Engineer: The target is late competence development protein ComFB from Eubacteriales.

Target sequence: MEVILKNVMEQMVLQKLDETIDKLGCCKCDKCRMDIASYALNRLPPKYVATYEGEVYSKLDTLSLQYETDLLNELYQAAQVVTQNPRHKVS

Starting antibody Fv, numbered sequentially along each chain: VH: QVQLVQSGAEVKKPGASVKVSCKASGYTFMNYAMHWVRQAPGQGLEWMGRIFIGGDDIKYAPRLQDRVTMTRDTSTSTVYMELSSLRSEDTAVYYCARISRGTGLEYWGQGTTVTVSS VL: DVVMTQSPLSLPVTLGQPASISCKSSQSLVDSLGDTQLHWFQQRPGQSPRRLIYKASNRASGVPDRFSGSGSGTDFTLKISRVEAEDVGVYYCMQDKQAPATFGQGTRLEIK

This is the structural model for those sequences.
Amino acid sequence: MEVILKNVMEQMVLQKLDETIDKLGCCKCDKCRMDIASYALNRLPPKYVATYEGEVYSKLDTLSLQYETDLLNELYQAAQVVTQNPRHKVS
Amino acid sequence: QVQLVQSGAEVKKPGASVKVSCKASGYTFMNYAMHWVRQAPGQGLEWMGRIFIGGDDIKYAPRLQDRVTMTRDTSTSTVYMELSSLRSEDTAVYYCARISRGTGLEYWGQGTTVTVSS
Amino acid sequence: DVVMTQSPLSLPVTLGQPASISCKSSQSLVDSLGDTQLHWFQQRPGQSPRRLIYKASNRASGVPDRFSGSGSGTDFTLKISRVEAEDVGVYYCMQDKQAPATFGQGTRLEIK
């Protein structure tokens, strides 16, 4: 039985980003998505849990109003930063 | 310092609409959501909804969602709340409030009294 | 909707004595990340609400240390260790674990 250490904010950020990316007014390429996610993750408190590999934290898909607000606020800020300083390749 | 300055008191007839403004200063307007909360005379507080300034993500309280519209003007750092089809029970003080990360509604405007009377 | 119930609704207190306000929610305020989404506000006469306590027990910046919050799950308490004249007002608990955010009815604190 394998126990893993996981920052569940990674899943939350990527899921919320993919749900809202059309509304953010930013480039949707894989590089820009990852830049937005990494910028937001570096500004959000991590939430590490010890869990068994393969377990699904389905309750983590339902954010509180407070956490949803914080997460969206950081995603909007990250999208603004990435849009002003894109790092994707032109070709 | 953070300041939220709201528009002045309004007196309205039933069936009319009211649009309350909230001008923000002392922070980067685009980086924070704005909430609206109202308080009927002698009563408690009721959350009306919130708007993200940097995008168009808005969440309204279900009781009000058919009558409330929240907008913003980034050139003037101002958020608006419009309530239509006014009823006497909409008489209240209306507040804008900004959250800080993880800490709830940290900054509140001074309030706007809206009176709906026949 | 999550129902927030405060008691007492009226609280006369002698200056310098402690005060305690209860807030109960109709469901757990612990969110999926393990945080408790319960906040306390003070509204002085004629003023806008002011944040006192966030996430059940964290004192907001600029709030005197005579204010403290405790509790978990569905039962929460705001305590004032020594009431001062400036503490007169109405105190509200609020949850934002789920939309719509909801407030308790308020507790009016008065000096007797």

Analyst: The structures here are computed rather than measured, so every effect on binding is a prediction.

Engineer: Would the heavy G55->V variant bind more weakly than the starting design, or more strongly?

Analyst: Much more strongly, by prediction. Glycine at this CDR-H2 position only grazes target K23 and Y76, whereas valine rests against target K23 and L24. It probably supplies a nonpolar surface for the leucine and the lysine's hydrocarbon stem. This variant becomes the baseline.

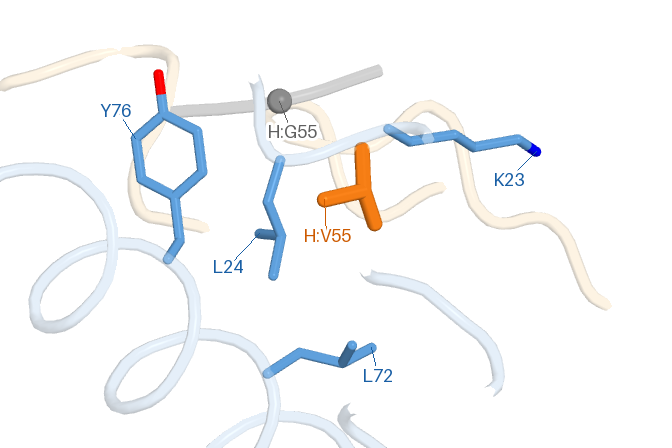
Heavy G55->V, with the old residue in gray, the new in orange, and target K23, L24, L72 and Y76 in blue. In every panel, a dashed line is a polar contact in that particular model; the description keeps to bonds found in a majority of the models.

Engineer: Briefly, how does heavy T103->G change binding?

Analyst: It erodes predicted binding, so the baseline stays. Both residues at this CDR-H3 position only brush target Q66, and the contacts don't explain the loss. Glycine may make the loop too flexible.

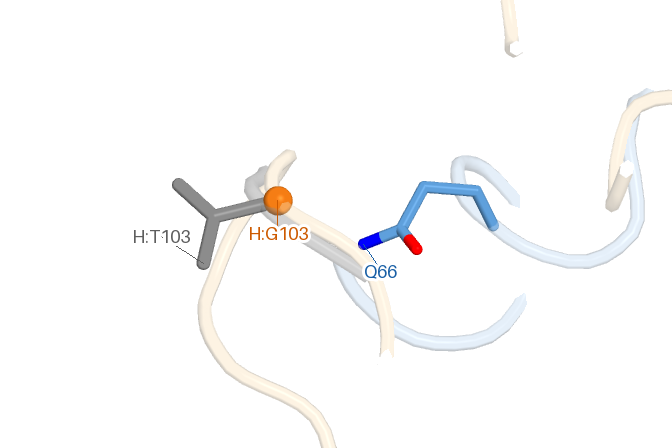
Heavy T103->G beside target Q66.

Engineer: Relative to the baseline, would heavy R101->G raise or lower binding?

Analyst: It is expected to lower it sharply. This CDR-H3 arginine forms a salt bridge with target E74, lies against D70 and E74, and hydrogen-bonds to the backbone of target R43. Glycine keeps only a faint contact with D70, and the backbone bonds from heavy S100 and G104 to target Q66 also go. The long, positive side chain appears to anchor the loop on an acidic patch.

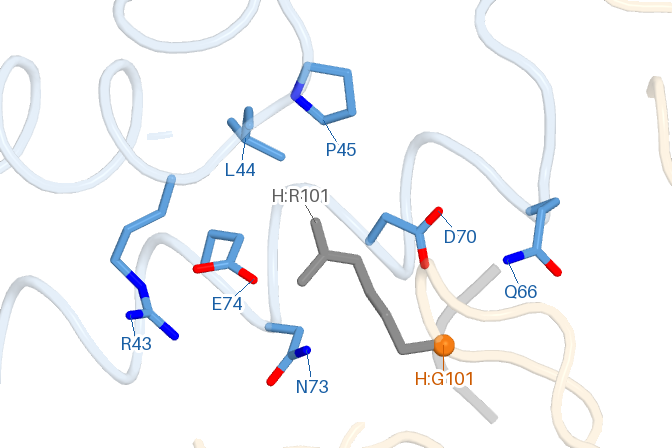
Heavy R101->G with target residues including R43, D70 and E74.

Engineer: What's the effect of heavy R101->E with light A99->I?

Analyst: Negative, and strongly so in the prediction. Glutamate gives up the arginine's salt bridge and hydrogen bond, settles against target Q66 and brings a negative charge near target D70. Light position 99, in CDR-L3, touches target L65 with either side chain. The charge reversal is the likelier cause, though the pair doesn't isolate it.

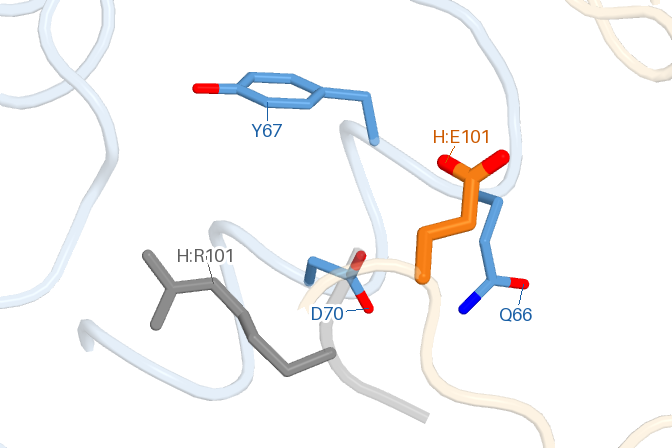
Heavy R101->E with target Q66, Y67 and D70, the old binder overlaid on the new pose.

Engineer: Should the combination of heavy N31->K and light D96->L be avoided?

Analyst: No, it boosts modelled binding, and both mutations join the baseline. In CDR-H1, heavy K31 keeps the backbone hydrogen bond to target N73, while its packing moves from target Q77 to N73 and Y76. In CDR-L3, light L96 still sits against target L65 and bonds to its backbone, and its link to target Q66 is now backbone to backbone. Leucine may suit the nonpolar L65 better than aspartate does, but neither mutation can be credited alone.

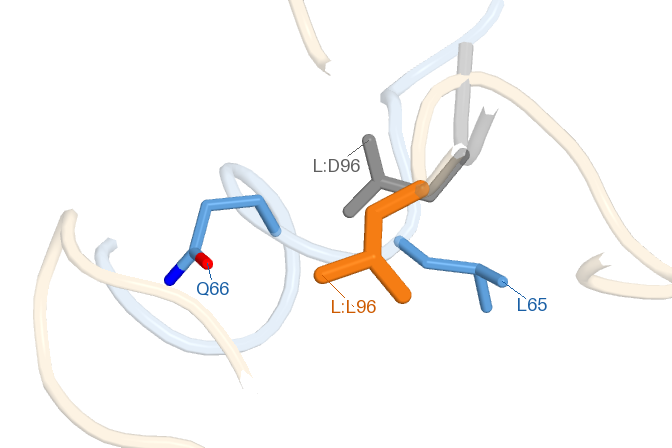
Light D96->L beside target L65 and Q66.

Engineer: Would heavy V55->I make binding weaker or stronger than that baseline?

Analyst: Stronger, the prediction says, and it is carried forward. Isoleucine meets the same target residues as valine now does: T20, K23 and L24. Its extra carbon probably fills the space against that helix more snugly.

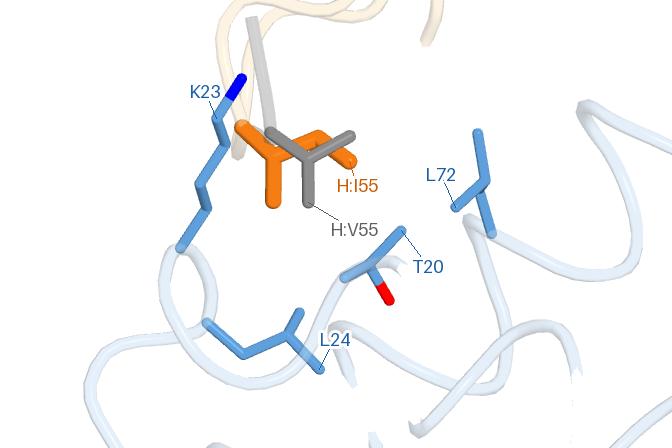
Heavy V55->I with target T20, K23, L24 and L72.

Engineer: What does heavy G102->L do to binding?

Analyst: It weakens computed binding, so glycine stays. The backbone hydrogen bond from this CDR-H3 position to target D70 survives, but leucine adds no packing of its own. Its bulk may be awkward for the loop to accommodate.

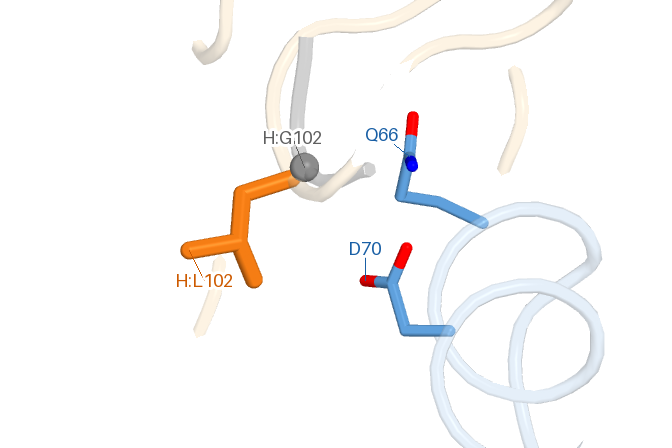
Heavy G102->L beside target Q66 and D70.

Engineer: Would heavy I55->E with heavy R101->K be expected to raise or lower binding?

Analyst: Lower it, by a wide predicted margin. Glutamate keeps target T20 and L24 but trades K23 for L72, putting a charge between leucines. Lysine retains the salt bridge to target E74 and the bond to the R43 backbone, but no longer packs against E74. Burying the glutamate may be costly, though either mutation could contribute.

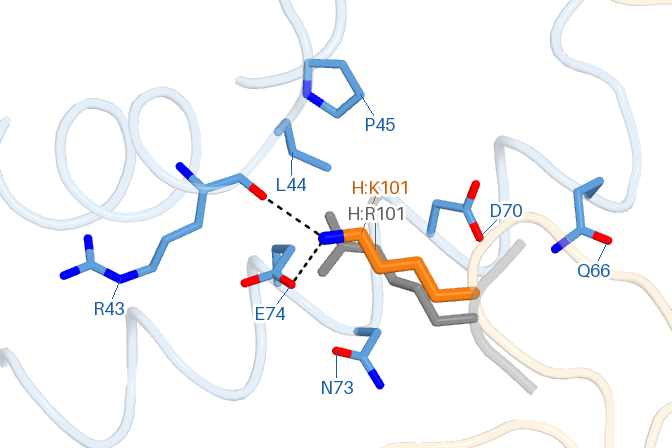
Heavy R101->K with target residues including R43, D70 and E74.

Engineer: What's the effect of heavy S100->I?

Analyst: Negative, with a large predicted loss. The serine's backbone hydrogen-bonds to target Q66, whereas isoleucine makes no lasting contact with the target. A bulky, branched side chain probably disturbs the shape of CDR-H3.

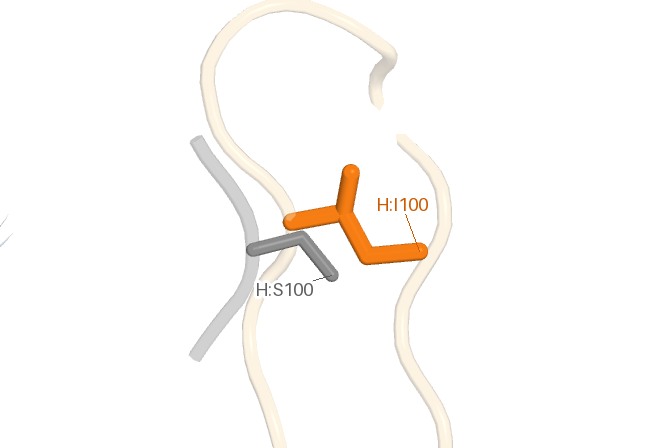
Heavy S100->I, with no target residue near enough to draw.

Engineer: Should heavy Y32->Q with heavy R101->D be avoided?

Analyst: Yes, predicted binding drops steeply. Heavy position 32, in CDR-H1, hardly reaches target N73 either way. Aspartate loses the salt bridge to target E74 and sits near the like-charged D70, while the backbone bonds from heavy S100 and G102 disappear. Repulsion at the acidic patch is plausible, but a cost from replacing the tyrosine can't be excluded.

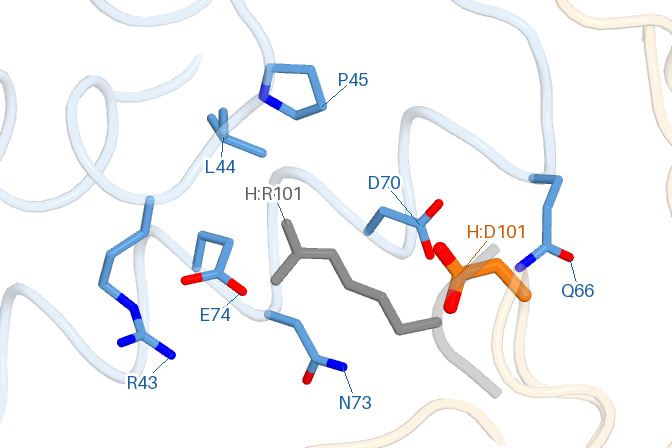
Heavy R101->D with target residues including Q66, D70 and E74.

Engineer: Would the heavy G54->M variant bind more weakly or more strongly?

Analyst: More weakly, as modelled. This CDR-H2 glycine skims target K23 and Y76, and methionine presses against target L24 and Y76. However, heavy I55 loses its contact with L24, and heavy F52 loses target N73. Methionine may be competing for a surface its neighbor already covers.

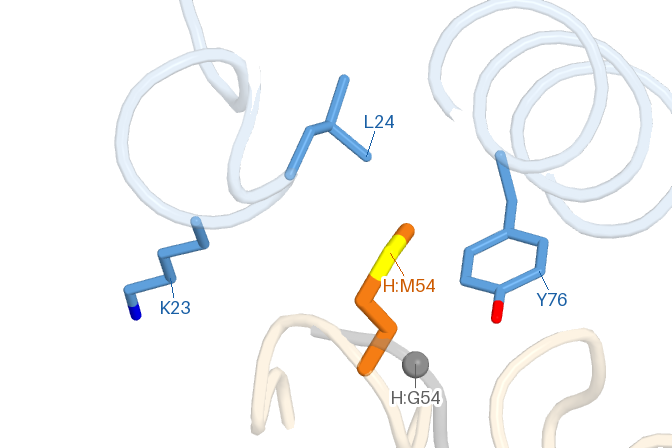
Heavy G54->M with target K23, L24 and Y76.

Engineer: How does light S32->T change binding, in short?

Analyst: It leaves predicted binding about as it is, so serine stays. In CDR-L1, serine makes glancing contact with target M12 and K47, and threonine adds equally faint contacts with target Y57 and T62. Neither seems to contribute much.

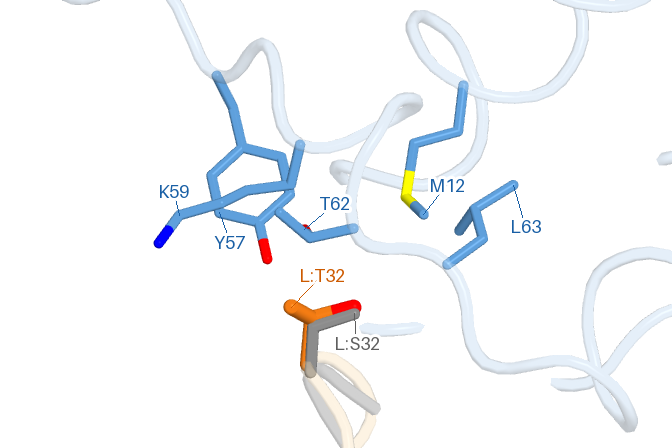
Light S32->T with target M12, Y57, K59, T62 and L63.

Engineer: Against the baseline, would heavy K59->R raise or lower binding?

Analyst: Neither; the prediction is roughly unchanged, and lysine stays. Both side chains form a salt bridge from CDR-H2 to target E68, so either positive residue appears to serve.

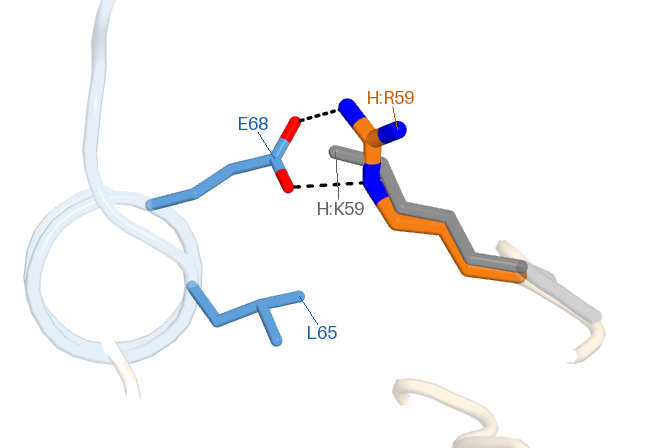
Heavy K59->R beside target L65 and E68.

Engineer: And the effect of heavy G102->S?

Analyst: Neutral, by prediction, so the baseline holds. Serine keeps glycine's backbone bond to target D70. Since leucine also keeps it yet fares worse, the position seems to tolerate a small side chain better than a large one.

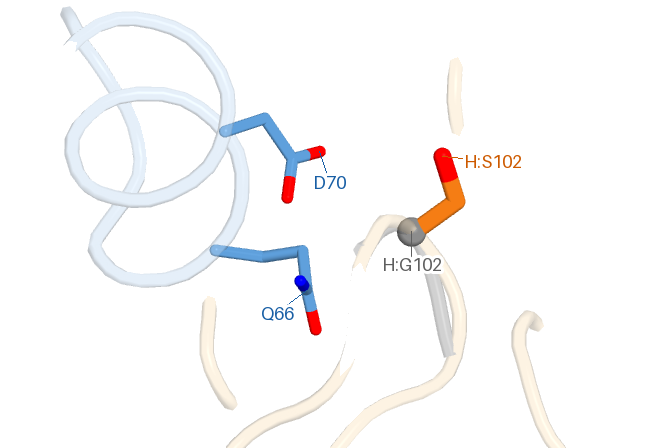
Heavy G102->S beside target Q66 and D70.

Engineer: Should heavy I55->Y be avoided?

Analyst: Yes, computed binding falls a long way. Tyrosine keeps target K23 and L24, loses T20 and reaches L72 and Y76, while heavy K31 loses its contacts with target Y76 and Q77. The ring touches more residues, but is probably too large for a space that suits valine and isoleucine.

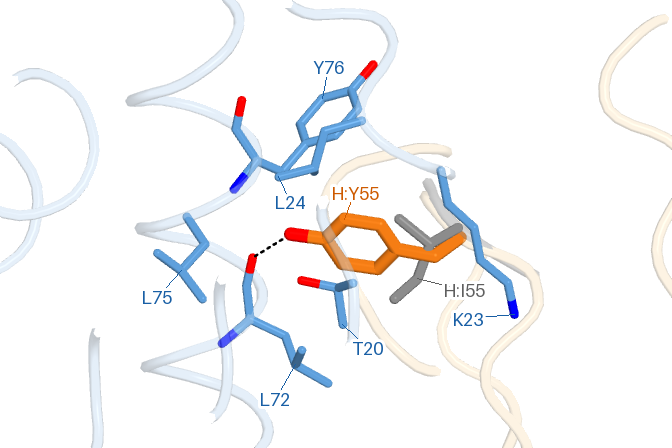
Heavy I55->Y with target T20, K23, L24, L72, L75 and Y76.

Engineer: Would heavy G104->Y give weaker or stronger binding than the baseline?

Analyst: Far weaker, in the prediction. This CDR-H3 glycine bonds through its backbone to target Q66, and tyrosine finds no stable contact. Heavy I99 also loses Q66, and heavy R50 loses its salt bridge to target E68. The ring likely forces the interface to rearrange.

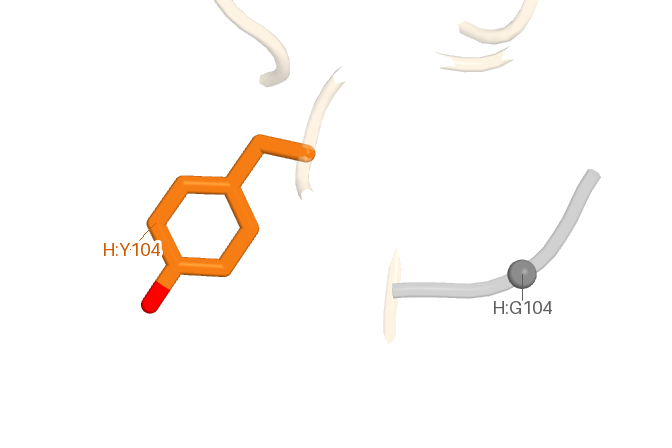
Heavy G104->Y, with the old binder overlaid on the new pose and no target residue near enough to draw.

Engineer: Which design comes out best overall?

Analyst: The one carrying heavy N31->K, heavy G55->I by way of valine, and light D96->L. It is predicted to bind far better than the start, with a confidently modelled interface.

Final sequence: VH: QVQLVQSGAEVKKPGASVKVSCKASGYTFMKYAMHWVRQAPGQGLEWMGRIFIGIDDIKYAPRLQDRVTMTRDTSTSTVYMELSSLRSEDTAVYYCARISRGTGLEYWGQGTTVTVSS VL: DVVMTQSPLSLPVTLGQPASISCKSSQSLVDSLGDTQLHWFQQRPGQSPRRLIYKASNRASGVPDRFSGSGSGTDFTLKISRVEAEDVGVYYCMQLKQAPATFGQGTRLEIK

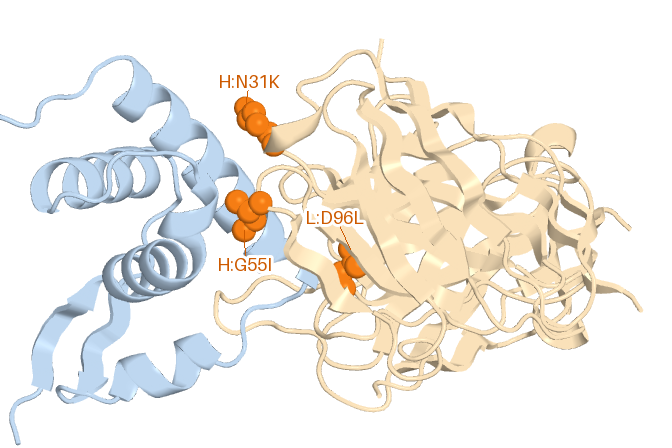
The whole final complex, with the target in pale blue, the binder in pale orange and side chains that differ from the start as orange spheres.

Engineer: What does this target want from a binder?

Analyst: The predictions favor a medium-sized, branched nonpolar residue at heavy 55 against target T20, K23 and L24, with isoleucine the best tried. They favor arginine at heavy 101 on target D70 and E74, surrounded by small residues at heavy 100, 102 and 104 whose backbones bond to target Q66 and D70. Either lysine or arginine at heavy 59 pairs with target E68. Heavy K31 and light L96 are favored as a pair, the first near target N73, Y76 and Q77, the second along target L65 and Q66.

They disfavor glycine at heavy 101 or 103, tyrosine at heavy 55, and bulky side chains at heavy 54, 100, 102 or 104. Acidic residues at heavy 55 or 101 also look unfavorable, though that evidence comes only from paired mutations.